Scientist: The target is eL8, an archaeal protein of the large ribosomal subunit. Its sequence is MTIREVKDRSELDMAQYVKFSVPKEIMDRQLNAIEKVRKGGKIKVGVNEVTKAVERGQAKFVFIAEDVSPAEIVMHLPVVCKEKKIPFSFVSSKKELGEKSGLEVGTSAIAIMEEGDAKADLESLARQVAELK

The starting minibinder, 93 residues long, is SEFDRLDAEQDEVIDAIMAEPGGASEENVRRYADVVERSVELLTAHRDDPAVMARHYHWLRANTQNGILLARKVSPELEARLRELRDRLDRLR

Where does it sit?

Colleague: Its first and third helices cover two helical stretches of the target, Val47 to Arg56 and Glu72 to His76, plus loop residues such as Pro70. All structures and binding outcomes here are predictions, with no measurements behind them.

Scientist: Each round edits the parent sequence, the best binder so far. Is p.Asp7Asn better, worse or a tie?

Colleague: Worse, as predicted. Binder Asp7, on helix 1, forms a salt bridge with target Lys52. Asparagine has a similar shape but no charge, and the variant has no reliable pose, suggesting that the charge matters.

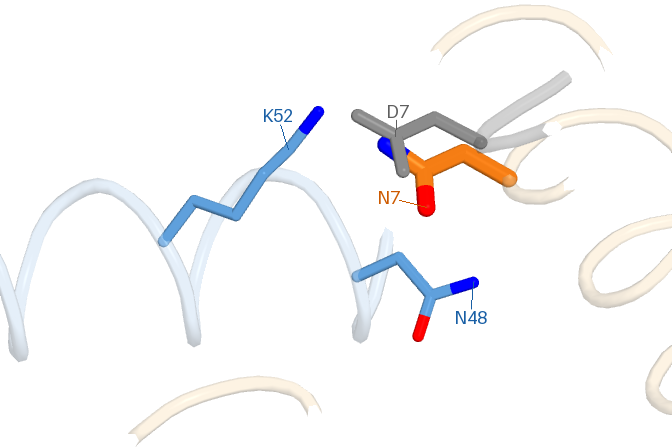
Binder p.Asp7Asn near target Asn48 and Lys52, with the old side chain gray, the new orange and target residues blue. Here and below, any dashes link polar atoms that lie close in one sampled model; the text goes by what most predictions agree on, which may be fewer bonds.

Scientist: How does p.Ile14Leu alter the interaction?

Colleague: The predicted interaction is greatly diminished. Binder Ile14 rests against target Val47 and Ile73, whereas the leucine variant cannot be placed confidently. Both are hydrophobic, so isoleucine's branching probably fits this patch better.

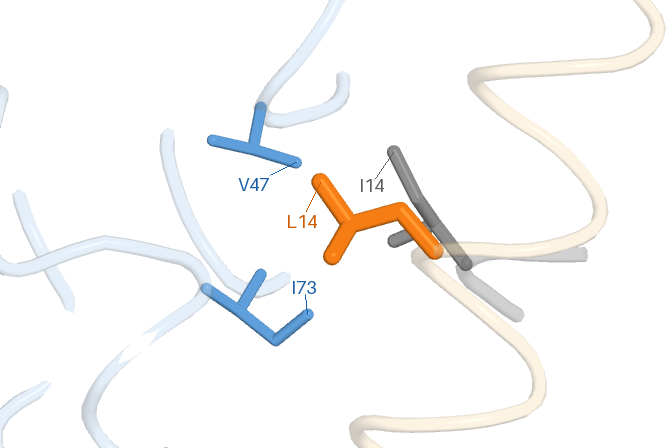
Binder p.Ile14Leu laid onto the earlier pose, beside target Val47 and Ile73.

Scientist: Does p.Val35Leu reduce affinity?

Colleague: Yes, predicted affinity falls sharply, and the pose becomes uncertain. Binder Val35, on helix 2, has no steady target contact, so contacts don't explain this. A larger residue might disturb the binder's own packing.

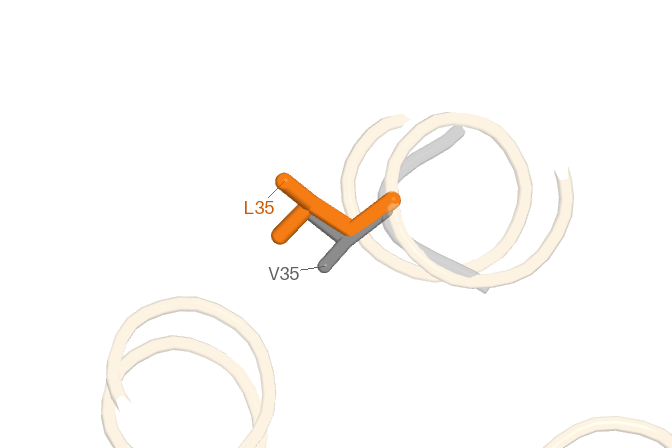
Binder p.Val35Leu laid onto the earlier pose, with no target residue close enough to draw.

Scientist: Does p.Ile14Tyr with p.Leu70Lys retain less affinity than the parent sequence?

Colleague: Yes, far less is predicted, with no dependable pose. Tyrosine may crowd target Val47 and Ile73, while lysine puts a charge where binder Leu70, on helix 3, lies against target Pro70 and Glu72. Either edit could be responsible.

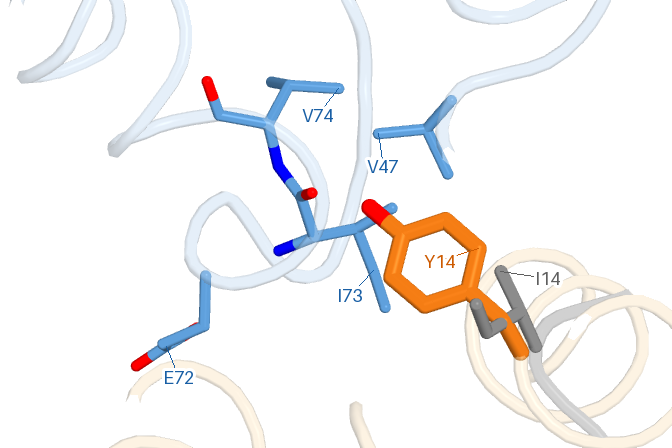
Binder p.Ile14Tyr laid onto the earlier pose, near target Val47 and Ile73.

Scientist: True or false: p.Met18Leu would favor binding.

Colleague: False; predicted binding is about the same. Binder Met18 touches target Ile73 and Ser108, and leucine keeps only Ile73, so the serine contact seems dispensable. The parent sequence keeps methionine.

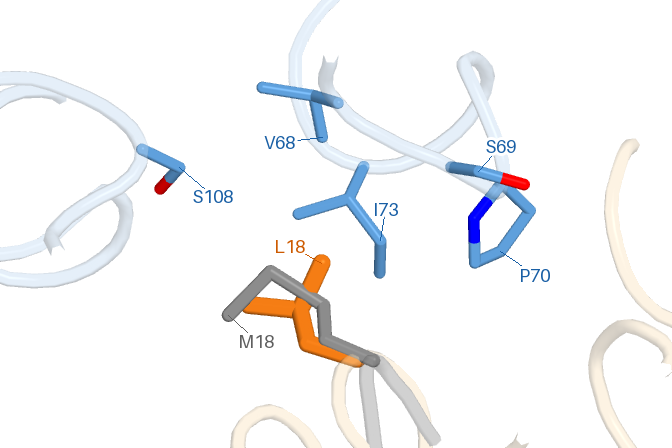
Binder p.Met18Leu near target Pro70, Ile73 and Ser108.

Scientist: What does p.Asn66Glu do to binding?

Colleague: It severely impairs predicted binding. Binder Asn66 lies against target His76 and hydrogen-bonds to it. With glutamate no convincing pose emerges, perhaps because its charge is repelled by nearby target Glu72.

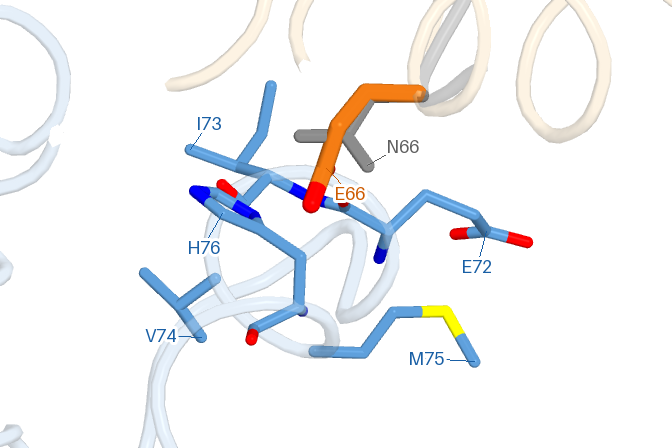
Binder p.Asn66Glu laid onto the earlier pose, near target Glu72, Met75 and His76.

Scientist: How would you tag p.His58Gly: better, worse or tie?

Colleague: Better in the prediction, so it joins the parent sequence. Binder His58, on helix 3, leans on target Glu55, which glycine hardly reaches. Losing a contact doesn't explain a gain, though removing the ring may let the helix settle more comfortably.

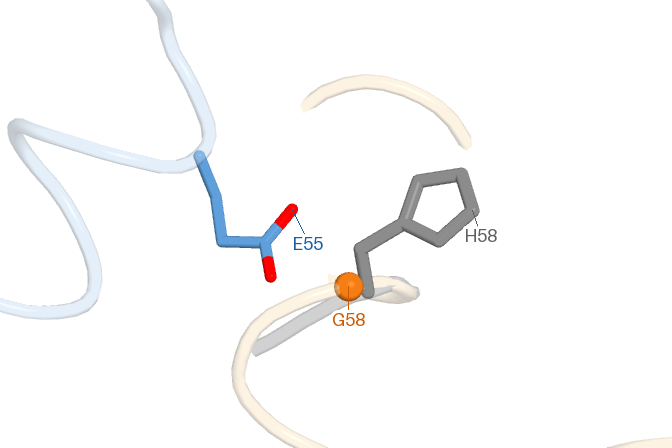
Binder p.His58Gly beside target Glu55.

Scientist: How do p.Met18Tyr and p.Arg55Trp together change the interaction?

Colleague: It is predicted to be much weaker. Binder Tyr18 keeps the contact with target Ile73 and adds a hydrogen bond to target Lys94. Binder Trp55 keeps the packing and backbone hydrogen bond with target Arg56 while removing a like-charge pairing. Those look helpful, but binder Ile14 loses target Ile73, so the bulky rings may shift the hydrophobic packing.

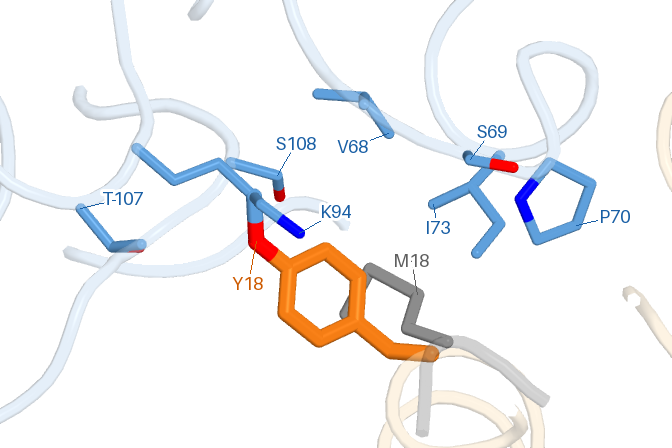
Binder p.Met18Tyr near target Ile73, Lys94 and Ser108.

Scientist: Do p.Asp7Arg and p.Leu69Phe lower affinity?

Colleague: Yes, computed affinity drops steeply, and the binder's placement is unresolved. Arginine puts a positive charge opposite target Lys52, and phenylalanine adds bulk where binder Leu69 meets target Glu72 and Met75. Repulsion is plausible, but the effects aren't separated.

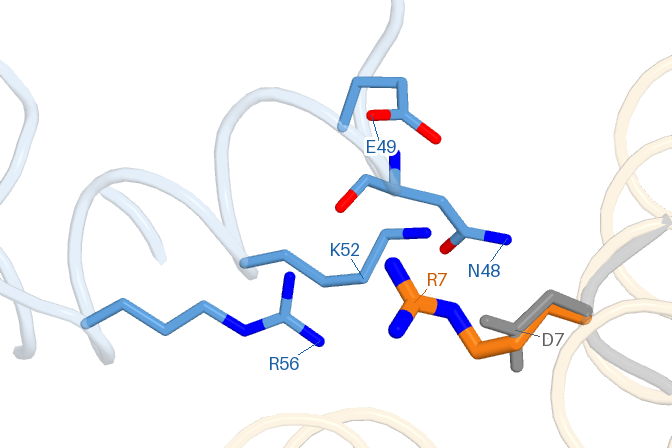
Binder p.Asp7Arg laid onto the earlier pose, near target Glu49, Lys52 and Arg56.

Scientist: Does a variant with p.Ile17His and p.His56Arg hold less affinity?

Colleague: Yes, much less is expected, and it lacks a trustworthy pose. Binder Ile17 covers target Pro70, a nonpolar surface that histidine may suit poorly. Binder His56 only grazes target Arg56, but an arginine there could repel it.

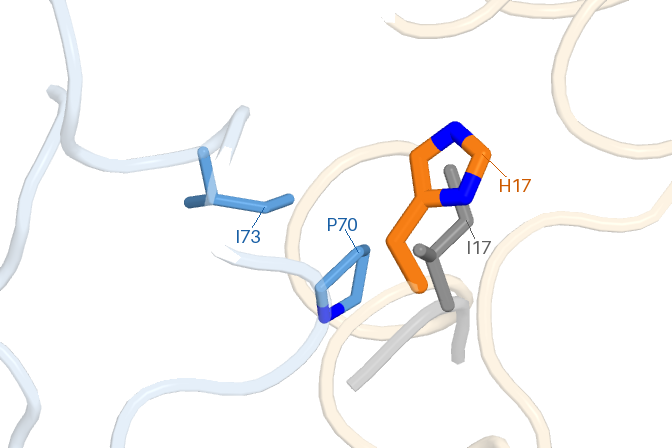
Binder p.Ile17His near target Pro70 and Ile73.

Scientist: Is it true that p.Trp59Ala would favor binding?

Colleague: True, by a large predicted margin, and the edit is carried forward. Binder Trp59 spans target Asn48, Thr51 and Lys52, while alanine touches only Lys52. The large ring probably gets in the way of a close fit between the helices, despite its extra contacts.

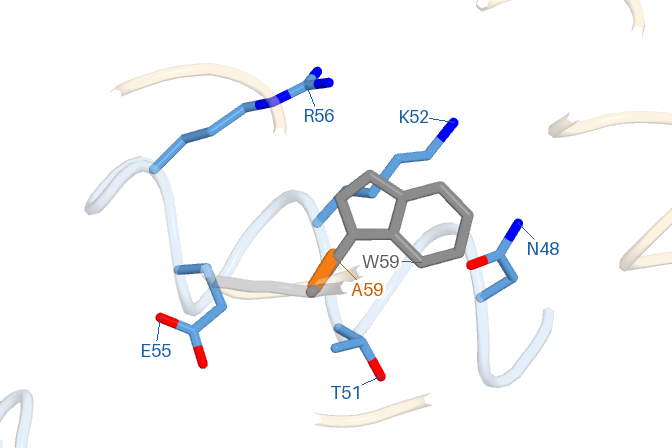
Binder p.Trp59Ala facing target Asn48, Thr51 and Lys52.

Scientist: Explain what p.Ala59Asn does.

Colleague: It impairs modelled binding, so alanine stays. Asparagine keeps the contact with target Lys52, adds target Thr51 and hydrogen-bonds to target Asn48. That bond may not repay the cost of burying a larger, polar group.

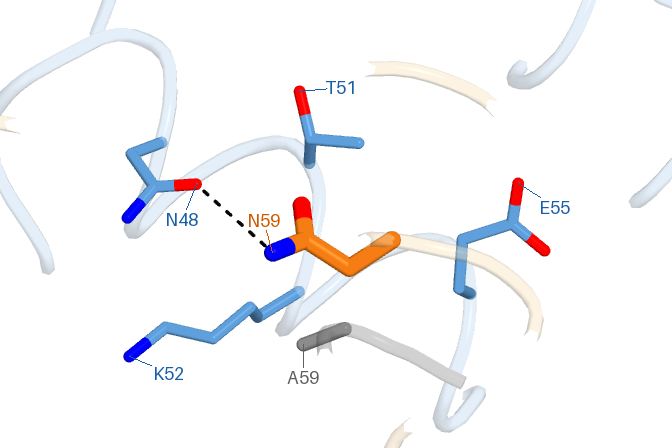
Binder p.Ala59Asn facing target Asn48, Thr51 and Lys52.

Scientist: Better, worse or tie for p.Asp11Gln with p.Ala62Thr?

Colleague: Far worse, by prediction. Binder Asp11 hydrogen-bonds to target Asn48; glutamine bonds to that residue's backbone and removes a like charge near target Glu49. Binder Ala62 touches target His76, and threonine adds packing with target Thr51 and a hydrogen bond to target Glu55. Binder Asp7 also gains a backbone hydrogen bond with target Asn48. These contacts don't explain the loss, although both new residues are larger.

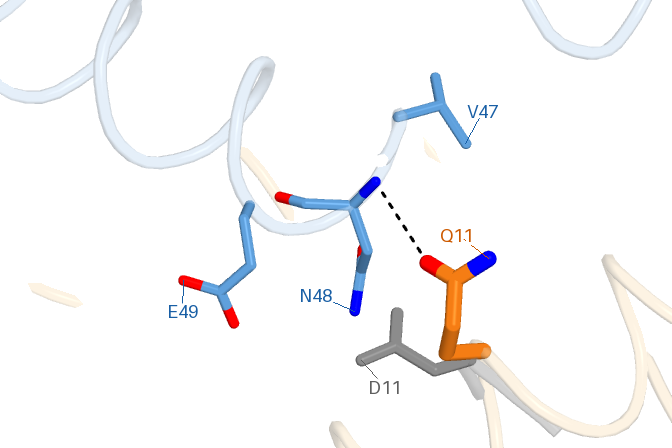
Binder p.Asp11Gln near target Val47, Asn48 and Glu49.

Scientist: How is the interaction altered by p.Asp7Leu with p.Leu69Phe?

Colleague: The computed interaction is greatly diminished. Binder Leu7 touches target Asn48 and Lys52 but cannot form the salt bridge, and binder Asp11 is no longer near target Glu49. Binder Phe69 meets target Glu72 and Met75, as leucine does. The lost bridge is a likely cause, though the ring may contribute.

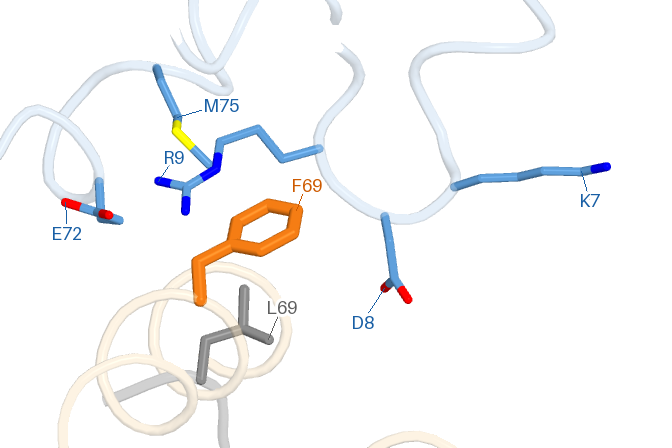
Binder p.Leu69Phe near target Arg9, Glu72 and Met75.

Scientist: Does p.Leu70Met reduce affinity?

Colleague: No, predicted affinity seems steady, and the parent sequence keeps leucine. Methionine still touches target Glu72 and trades target Pro70 for Ile73, apparently an even exchange of hydrophobic contacts.

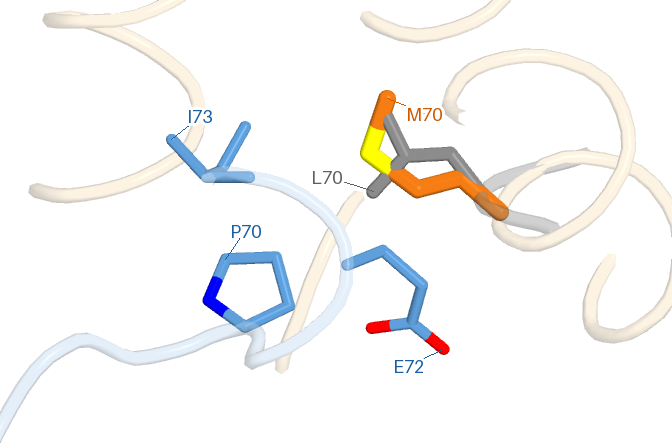
Binder p.Leu70Met beside target Pro70, Glu72 and Ile73.

Scientist: On the current parent sequence, does p.Asn66Glu retain less affinity?

Colleague: Yes, far less is again predicted, with no credible pose. Binder Asn66 now hydrogen-bonds to target His76 and the backbone of target Glu72 and Ile73. Charged glutamate cannot donate hydrogen bonds and is probably costly to bury there.

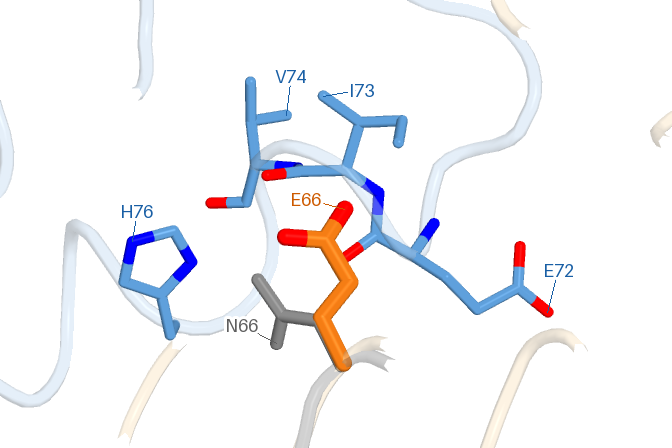
Binder p.Asn66Glu laid onto the earlier pose, near target Glu72, Ile73 and His76.

Scientist: True or false: p.Asn63Met with p.Asn66Ala would favor binding.

Colleague: True; predicted binding improves, and both enter the parent sequence. Binder position 63 trades a hydrogen bond to target Asn48 for packing against target Thr51. Binder Ala66 gives up asparagine's hydrogen bonds and only brushes target Glu72, Ile73 and His76. Meanwhile binder Ala59 reaches target Thr51 and binder Leu70 reaches target Ile73, although binder Asp7 nears the like charge of target Glu49. A snugger, less polar interface may explain the gain, but neither edit can be credited alone.

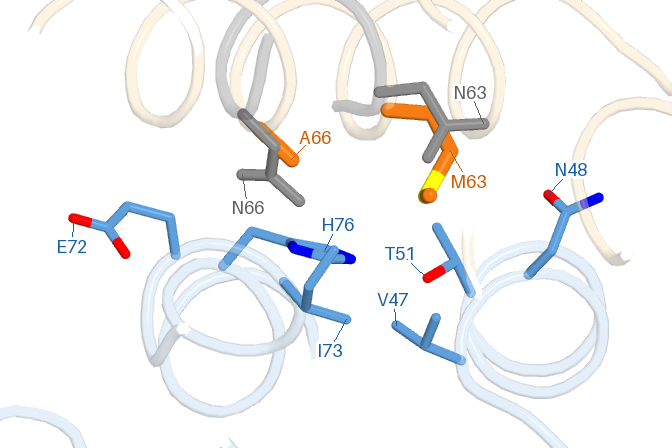
Binder p.Asn63Met and p.Asn66Ala near target Asn48, Thr51, Ile73 and His76.

Scientist: What do p.Asp7Tyr and p.Asp11Thr do to binding?

Colleague: They leave predicted binding about unchanged, and the parent sequence stays. The pose, however, is different. The aspartates' links to target Lys52 and Asn48 give way to binder Tyr7 against target Glu72 and Met75, and binder Thr11 against target Gln16. This tie therefore says little about what the original pose tolerates.

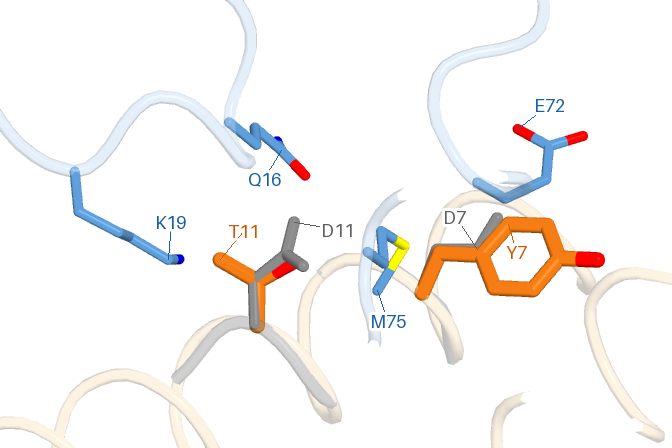
Binder p.Asp7Tyr and p.Asp11Thr near target Gln16, Glu72 and Met75, with the old binder laid onto the new pose.

Scientist: Which design ranks best overall?

Colleague: The one carrying p.His58Gly, p.Trp59Ala, p.Asn63Met and p.Asn66Ala. It has a confidently modelled interface and is predicted to bind far better than the start. Its sequence is SEFDRLDAEQDEVIDAIMAEPGGASEENVRRYADVVERSVELLTAHRDDPAVMARHYGALRAMTQAGILLARKVSPELEARLRELRDRLDRLR

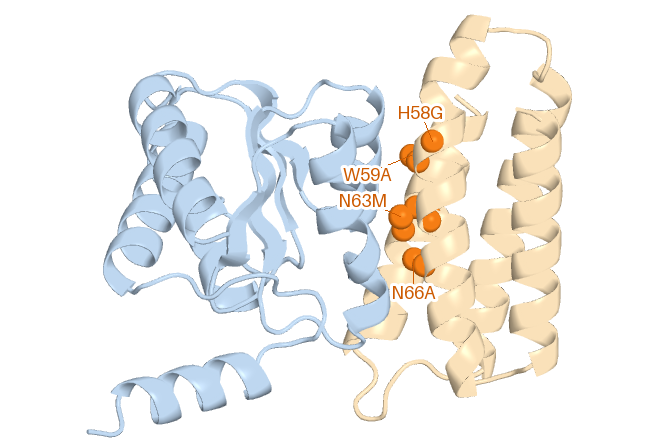
The whole final complex, with the target pale blue, the binder pale orange and side chains that differ from the start as orange spheres.

Scientist: So what does this target want from a binder?

Colleague: The predictions favor well-fitted hydrophobic side chains over target Val47, Pro70 and Ile73, supplied by binder Ile14, Ile17, Met18 and Leu70, with binder Leu69 against target Met75. Binder positions 18 and 70 accept leucine or methionine, but position 14 strongly prefers isoleucine to leucine. Around that patch, the favored design pairs binder Asp7, Asp11, Arg55 and Lys73 with target Lys52, Asn48, Arg56 and Glu72, respectively.

Along binder helix 3, the predictions favor small residues, Gly58, Ala59 and the retained Ala62, plus Ala66 together with Met63. They disfavor glutamate at 66, tryptophan or asparagine at 59, leucine at 35 and, in this pose, losing the negative charge at 7. Overall, they appear to reward a close fit more than extra hydrogen bonds.